# Point mutations in a nanobody against a Spirochaetota methyltransferase DNA-binding domain protein

Target sequence: MKEQVMTIRWILSQIPYSRVCSYGGVAALAGVPLGARTVARLLHSCSKVDRLPWWRVIRSDGHIALPKGGGFEEQAARLAEEGIRVDSHGMVNLAEYAWYGPVPVQPGSSGQWPEA

Starting nanobody (VHH) sequence: EVQLVESGGGVVQPGGSLRLSCAASGFTISNSFLYWYRQAAGIERELIASITKGGIKRYVDSVKGRFTISRDNSENTMYLQMNSLRAEDTGLYYCAAVKYNPRPTIPGGGTDYWGQGTLVTVSS

Computed backbone of the complex, before any changes:
Amino acid sequence: MKEQVMTIRWILSQIPYSRVCSYGGVAALAGVPLGARTVARLLHSCSKVDRLPWWRVIRSDGHIALPKGGGFEEQAARLAEEGIRVDSHGMVNLAEYAWYGPVPVQPGSSGQWPEA
Amino acid sequence: EVQLVESGGGVVQPGGSLRLSCAASGFTISNSFLYWYRQAAGIERELIASITKGGIKRYVDSVKGRFTISRDNSENTMYLQMNSLRAEDTGLYYCAAVKYNPRPTIPGGGTDYWGQGTLVTVSS
């Protein structure tokens, strides 16, 4: 159990600037299939204390999950600062901004799959 | 001391097959994300396949359906099965690993390991 939490926290810390990942995507990368709720719970309880990039995590359908008045505005603003477009409905284009997991660093690399 | 050692490269005709191995020592691959890269002459090293610690595989379009990445945690070894090889598959093939870091205080804080490469030549 503690190992799962540490792995999820590590995956979260690896989400690059200007990229997003879904709750389920983070869970899958951490080896916790069907663990989207675990990721959401961890982000709710730990993200600011641990300096995790919580704003880079969204729903698998592309929506910001946080409610208006309950964090939506801050998340949308942080994404916009990174150049990620958030439409008027709180949607992010995952085809454009999705991150598919860590890669070893190379010169000139964005840390992304070439076709993603 | 951590090492990744590739083997299985060689000369093969178009349409042929090769199986590359990447043996790890100094760490266990079970907690690692594993990758195959290739580098043709004069070109930047490109990622072609990956397998997550949970076994989820990804491939670039140019190798999908022809190459299969796999891992055998009991042998501490990763493999790349390459079928239907083409001249453009010629290059130096590297394995790489990203090991989970339990104290990730900065972005990119994982530990990256690289092998030395094994040469694959596809020619008639």

The target was a methylated-DNA-[protein]-cysteine S-methyltransferase DNA binding domain-containing protein from unclassified Spirochaetota, possibly a single domain of it. The site had a helical part, including M6, T7, W10, I11, A28 and L29, and a proline-rich loop, including Y100, P102 through Q106, W113 and P114. In the starting complex, the nanobody's CDRs reached both parts, while its framework residues lay against the loop.

All structures and changes in binding described here were predicted by computation, and none was measured. Each variant was made from, and ranked against, the best design up to that point, called the working design. Residues are numbered sequentially along each chain, not by an antibody scheme, and all mutations were in the binder.

## R58I

Replacing R58 in CDR2 with isoleucine gave a variant that ranked lower than the starting design. The arginine had rested against Y100 and W113 of the target loop, and its long, flat-tipped side chain is of a kind that lies well along aromatic rings. A shorter, branched isoleucine may have fitted them poorly, but the variant could not be placed reliably on the target, so its contacts were unknown.

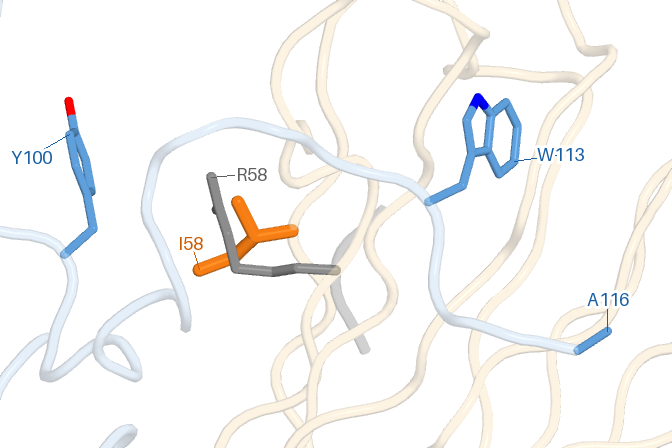
R58I beside target Y100, W113 and A116, with the old side chain in gray, the new one in orange and target residues in blue. Each close-up shows one of several predicted models, with close polar atoms joined by dashes; the description keeps to bonds found in a majority of the models.

## T105L

The CDR3 mutation T105L ranked higher, and this variant became the working design. Threonine had made no consistent contact with the target, whereas leucine settled against target R9, W10 and D50 on the helical side. Its larger nonpolar side chain probably covered part of the tryptophan ring and the carbon stems of the charged residues. Elsewhere, binder K53 gained a hydrogen bond to target T7, the backbone of binder I106 gained one to target Q14, and binder L47 reached target P114.

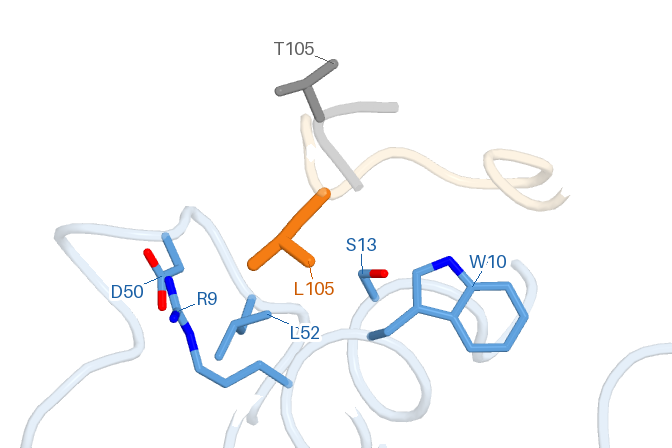
T105L with target R9, W10, S13, D50 and L52.

## F33D

With F33D, in CDR1, the design ranked far lower. The phenylalanine had sat among target W10, I11, L29 and P102, a hydrophobic patch where the helices meet the loop. No dependable binding arrangement emerged for the aspartate variant. A small charged group would be expected to leave this patch underfilled and to give up its surrounding water with little in return.

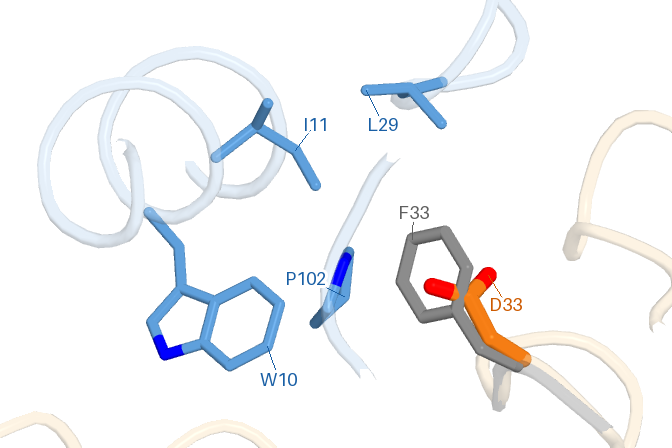
F33D overlaid on the earlier design's pose, with target W10, I11, L29 and P102.

## R58G

R58G ranked lower than the working design. Glycine kept none of the arginine's packing against target Y100 and W113. Binder L47 and S50 also came away from target W113, and L47 from target P114, which suggested a wider loosening at this end of the site. New contacts of binder R45 with target P107, and of binder W114 with target V105 and P107, apparently did not compensate.

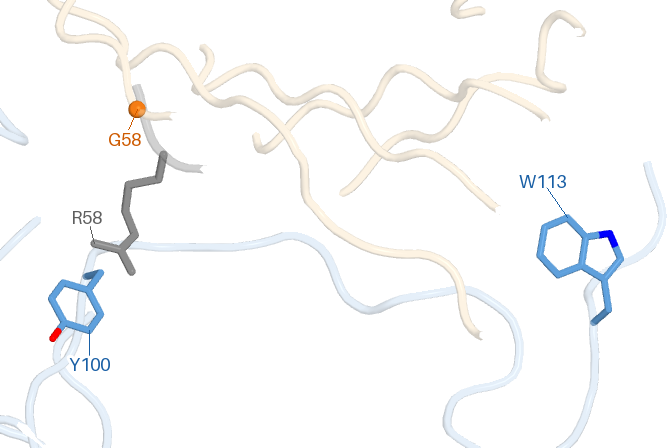
R58G with target Y100 and W113.

## A96W

Tryptophan in place of A96, at the base of CDR3, ranked far lower. The alanine had only grazed target P104, and the complex could no longer be modelled with confidence after the mutation. Most likely there was no room for an indole ring here, so that it disturbed either the approach of the target loop or the nanobody's own packing.

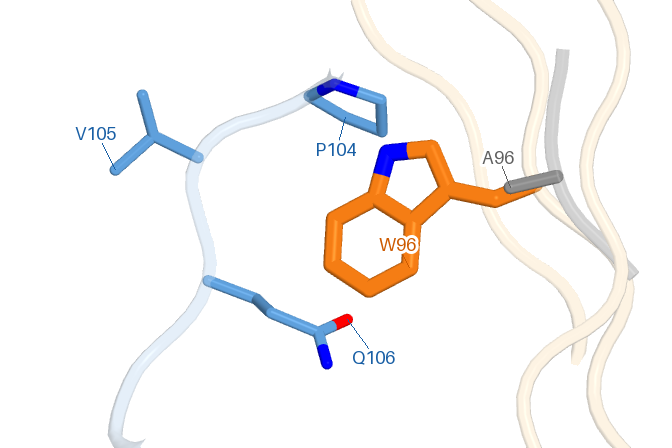
A96W with target P104, V105 and Q106.

## P104N

The P104N variant, altered in CDR3, ranked higher and was carried forward with T105L. Binder P104 had touched target W10 in the starting design but had no lasting target contact in the working design. Asparagine made a backbone hydrogen bond to target W10, and the neighbouring binder L105 gained both packing and a backbone hydrogen bond with target S13. The bond from binder K53 to target T7 was lost. Proline restricts the backbone and lacks an amide hydrogen, so its removal may have let CDR3 fit more closely along the helix.

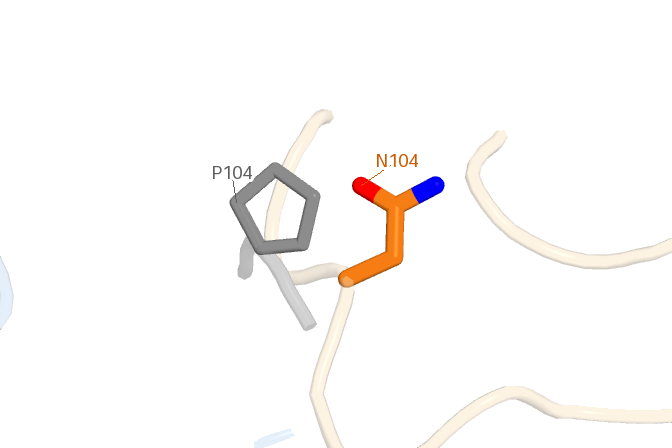
P104N in the binder, with no target residue near enough to be drawn.

## V98T

V98T, also in CDR3, ranked lower. Valine had packed against target V103 and P104, which threonine only brushed, and binder F33 lost its contact with target L29. The two side chains are close in shape, with a hydroxyl in place of a methyl group, so the result pointed to a preference for nonpolar surface against this stretch of the target loop.

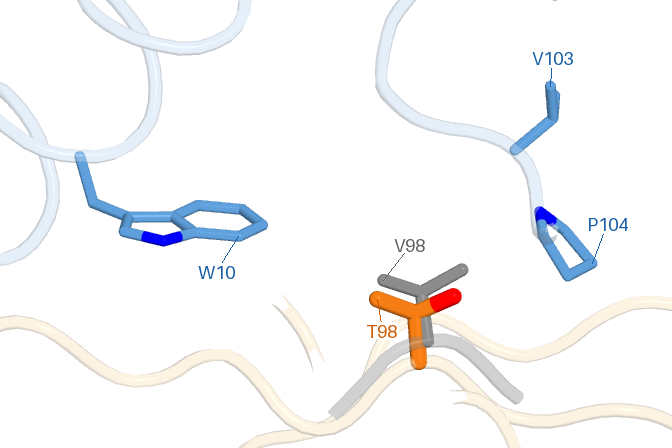
V98T with target W10, V103 and P104.

## D112G

Removing the side chain of CDR3 residue D112, through D112G, left the design ranked lower. Aspartate had lain against target P104 and formed a hydrogen bond to the backbone of target V105. Glycine did neither. The loss of side-chain surface over the proline, perhaps together with a more flexible backbone, was a plausible cause.

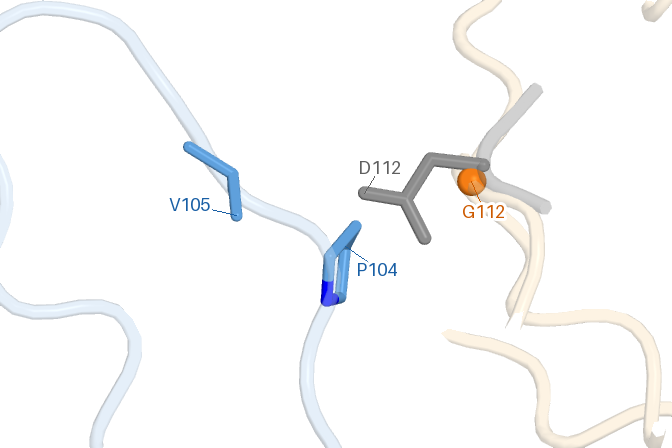
D112G with target P104 and V105.

## A97K

A97K, near the start of CDR3, ranked far lower. Alanine had made only marginal contact with target P104, and lysine found no stable partner on the target. Farther away, binder Y37 parted from target Q106, and the backbone of binder G109 lost its hydrogen bond to target Q14. The direct contacts did not explain so large a drop, although a long charged residue at the foot of CDR3 may have altered how that loop was held.

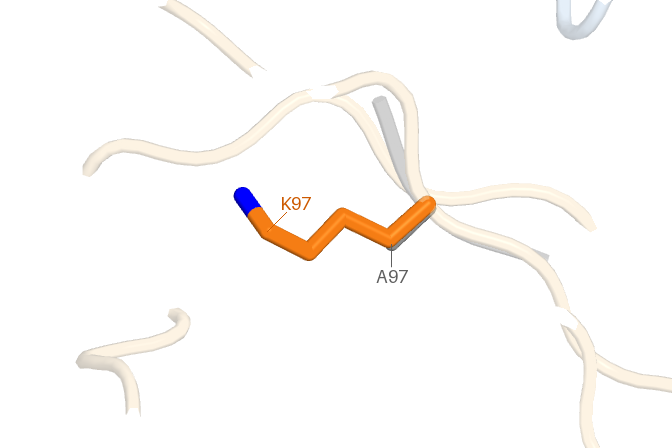
A97K in the binder, with no target residue within drawing range.

## D112Y

The variant carrying D112Y ranked lower. Tyrosine preserved the packing against target P104 but not the hydrogen bond to the target V105 backbone. Around it, binder F33 lost target W10 and binder V98 lost target V103, while binder Y37 gained a hydrogen bond to the target P104 backbone and binder L47 reached target V103. This reshuffling suggested that the bulky ring was accommodated at some cost to the rest of the interface.

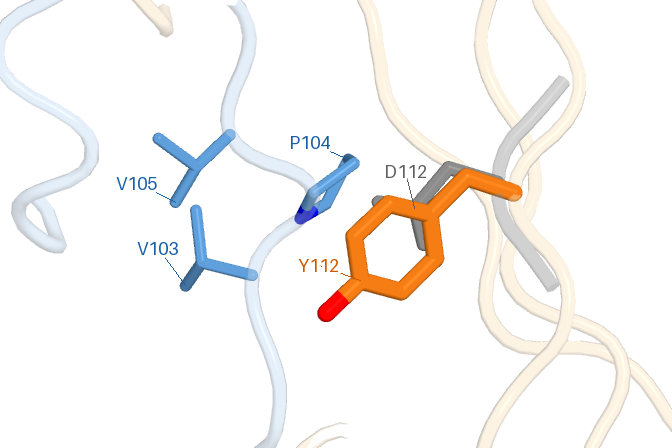
D112Y with target V103, P104 and V105.

## F33E

F33E ranked far lower than the working design. As with aspartate, the ring that had lain against target W10, I11, L29 and P102 was gone, and the variant's position on the target was uncertain. The extra methylene of glutamate brought no rescue, consistent with a carboxylate of either length being a poor substitute for a large nonpolar group.

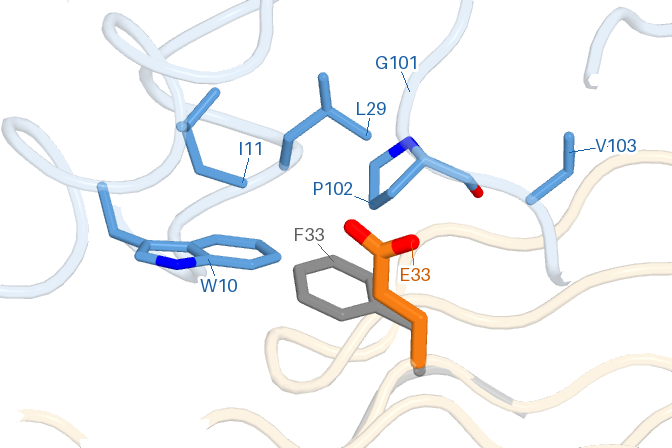
F33E overlaid on the earlier design's pose, with target W10, I11, L29 and G101 through V103.

## Y100V

Changing binder Y100, in CDR3, to valine produced a variant that ranked higher, and Y100V joined P104N/T105L in the working design. Tyrosine had packed against target T7 and W10 and hydrogen-bonded to T7, whereas valine touched W10 alone. Binder F33 also lost target W10, but binder R45 gained a hydrogen bond to target Q106 and binder K53 reached target A30. The local contacts did not account for the improvement. One possibility was that a compact side chain let the nanobody seat itself better as a whole.

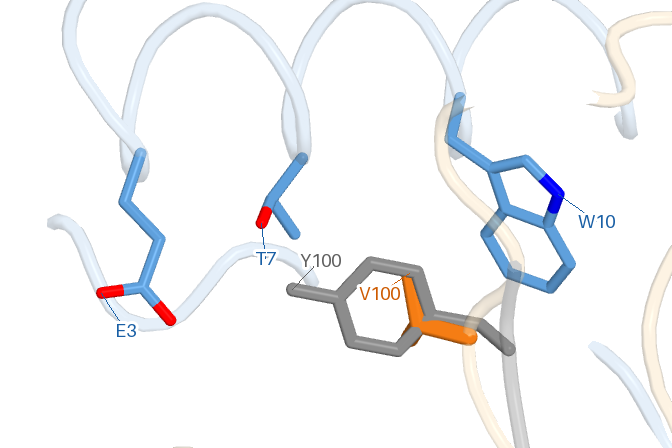
Y100V with target E3, T7 and W10.

## V100A

Shortening the same residue further, by V100A, ranked lower. Alanine still touched target W10, but binder Y35 no longer packed against target P102, binder K53 left target T7, and the hydrogen bond from binder R45 to target Q106 disappeared. Taken with the tyrosine result, this suggested an intermediate best size, with valine offering the tryptophan more nonpolar surface than alanine without the bulk of a ring.

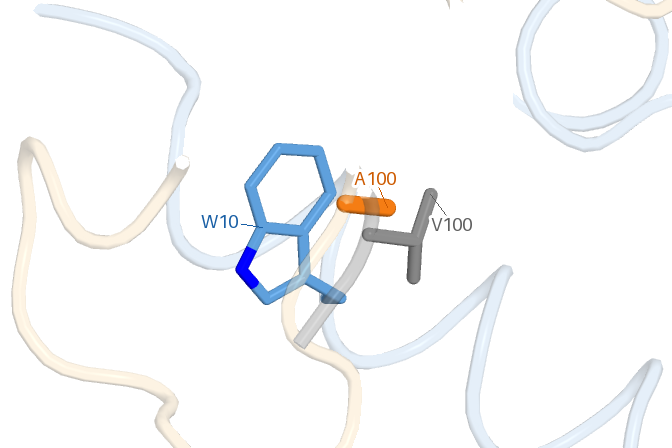
V100A with target W10.

## R58S

R58S ranked about level with the working design, which retained arginine. Serine did not maintain the contacts with target Y100 and W113, binder L47 and S50 also lost target W113, and binder R45 lost its hydrogen bond to target Q106. Binder W114 picked up target V105 and P107. Much the same pattern had accompanied the lower rank of R58G in an earlier working design, so the contacts did not explain the difference. In this background, at least, the arginine's packing appeared dispensable.

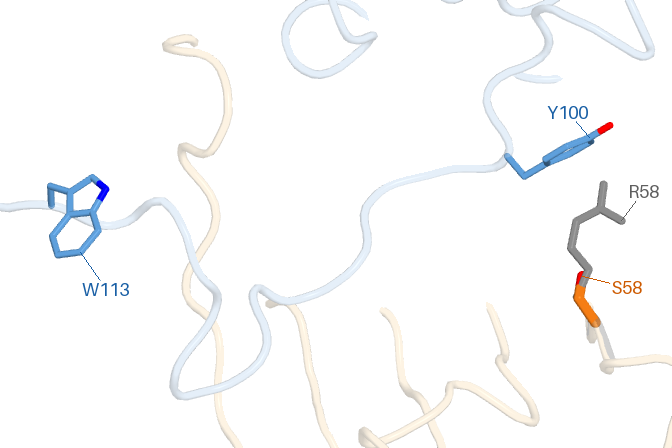
R58S with target Y100 and W113.

## F33G

The F33G variant ranked far lower. Phenylalanine had been in contact with target I11, L29 and P102, glycine held on to none of them, and the nanobody shifted on the target. Binder Y35 lost its packing against target P102, and binder R45 separated from target Q106. Because glycine added no charge, loss of the ring itself was the likely thread common to all three mutations at this position.

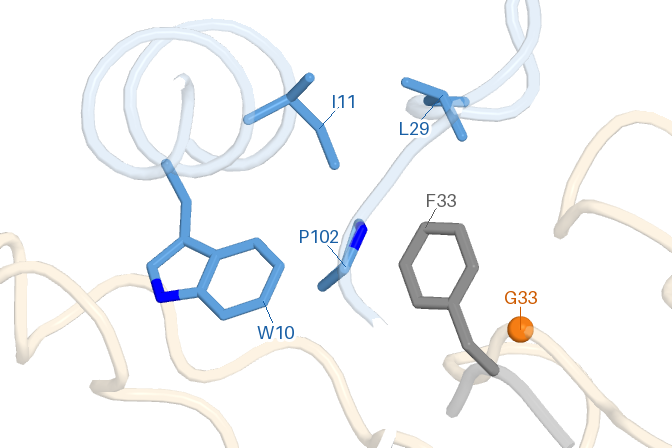
F33G with target W10, I11, L29 and P102.

## Y59A

The rank was essentially unchanged by Y59A, in CDR2, and the mutation was not kept. Tyrosine had only skimmed target W113, and alanine made no persistent contact, as might be expected of a position at the margin of the interface. The hydrogen bond from binder R45 to target Q106 was again lost without evident cost.

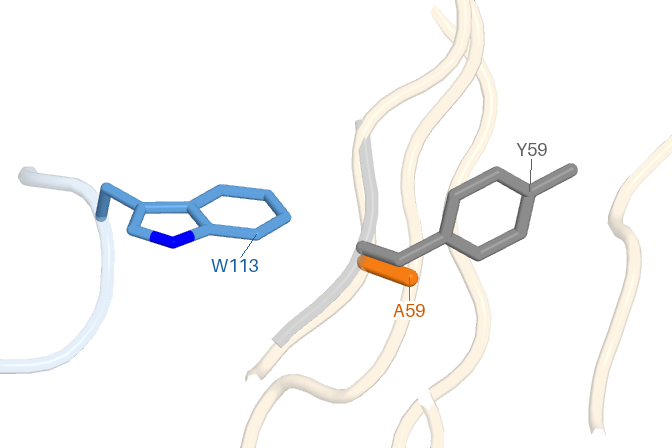
Y59A with target W113.

## D112L

Leucine in place of D112 ranked about the same, and the working design kept aspartate. Leucine packed against target P104 but gave up the hydrogen bond to the target V105 backbone. Binder T52 and V100 gained contacts with target L29 and T7, respectively, while binder V98 lost target V103, binder W114 lost target P104, and binder R45 lost its bond to target Q106. The aspartate's hydrogen bond therefore seemed replaceable. Set beside glycine and tyrosine, leucine suggested that a medium-sized side chain against the proline mattered more than charge.

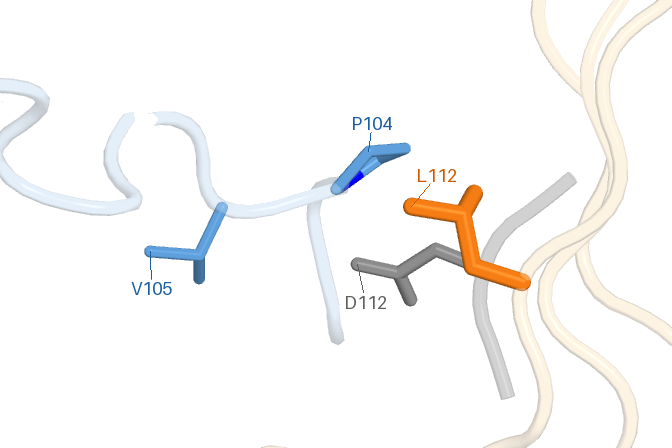
D112L with target P104 and V105.

## Y59W

Y59W ranked neither appreciably higher nor lower and was not adopted. Like tyrosine, tryptophan made only glancing contact with target W113. Binder V60 lost target P114, and binder R45 lost its hydrogen bond to target Q106. With both a small and a large replacement tolerated, this side chain probably contributed little to predicted binding.

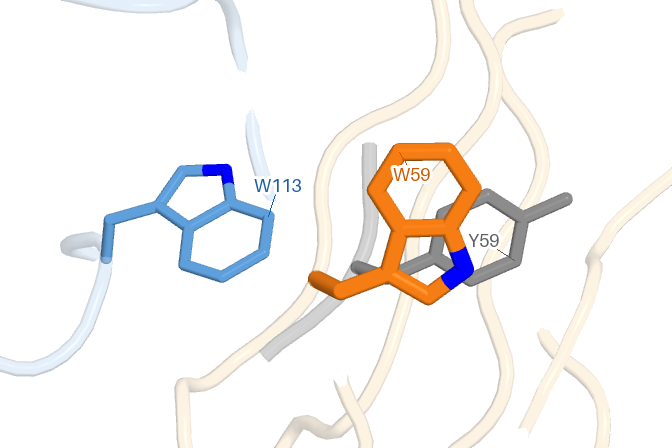
Y59W with target W113.

## Y100V/P104N/T105L

The best design overall carried Y100V/P104N/T105L, all in CDR3. It ranked far higher than the starting design, and its interface was predicted with confidence.

Final sequence: EVQLVESGGGVVQPGGSLRLSCAASGFTISNSFLYWYRQAAGIERELIASITKGGIKRYVDSVKGRFTISRDNSENTMYLQMNSLRAEDTGLYYCAAVKVNPRNLIPGGGTDYWGQGTLVTVSS

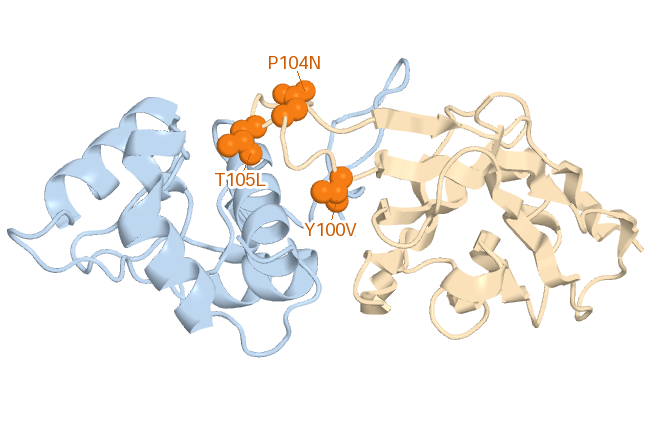
The whole final complex, with the target in pale blue, the binder in pale orange and the Y100V/P104N/T105L side chains as orange spheres.

The predictions favored a binder that spanned the target's helices and proline-rich loop, with a large nonpolar side chain between them. Binder F33 filled that role against target I11, L29 and P102. Along the helix bearing target W10, they favored a compact hydrophobic residue at binder position 100, asparagine over proline at 104 and leucine over threonine at 105. Hydrogen bonding on this side came from the CDR3 backbone, with binder N101 and N104 bonded to target W10, binder L105 to target S13, and binder I106, G108 and G109 to target Q14.

Against target V103 and P104, the predictions preferred nonpolar valine at binder position 98 and a medium-sized residue, aspartate or leucine, at 112. Binder Y35, Y37 and W114 also lined the target loop, although they were never varied. Near target W113 the demands were looser: binder position 59 accepted both alanine and tryptophan, and 58 accepted arginine or serine, though isoleucine and glycine ranked lower.

The changes most strongly disfavored in the predictions were an acidic residue or glycine at binder position 33, and the replacement of the small alanines at the base of CDR3 by tryptophan at 96 or lysine at 97.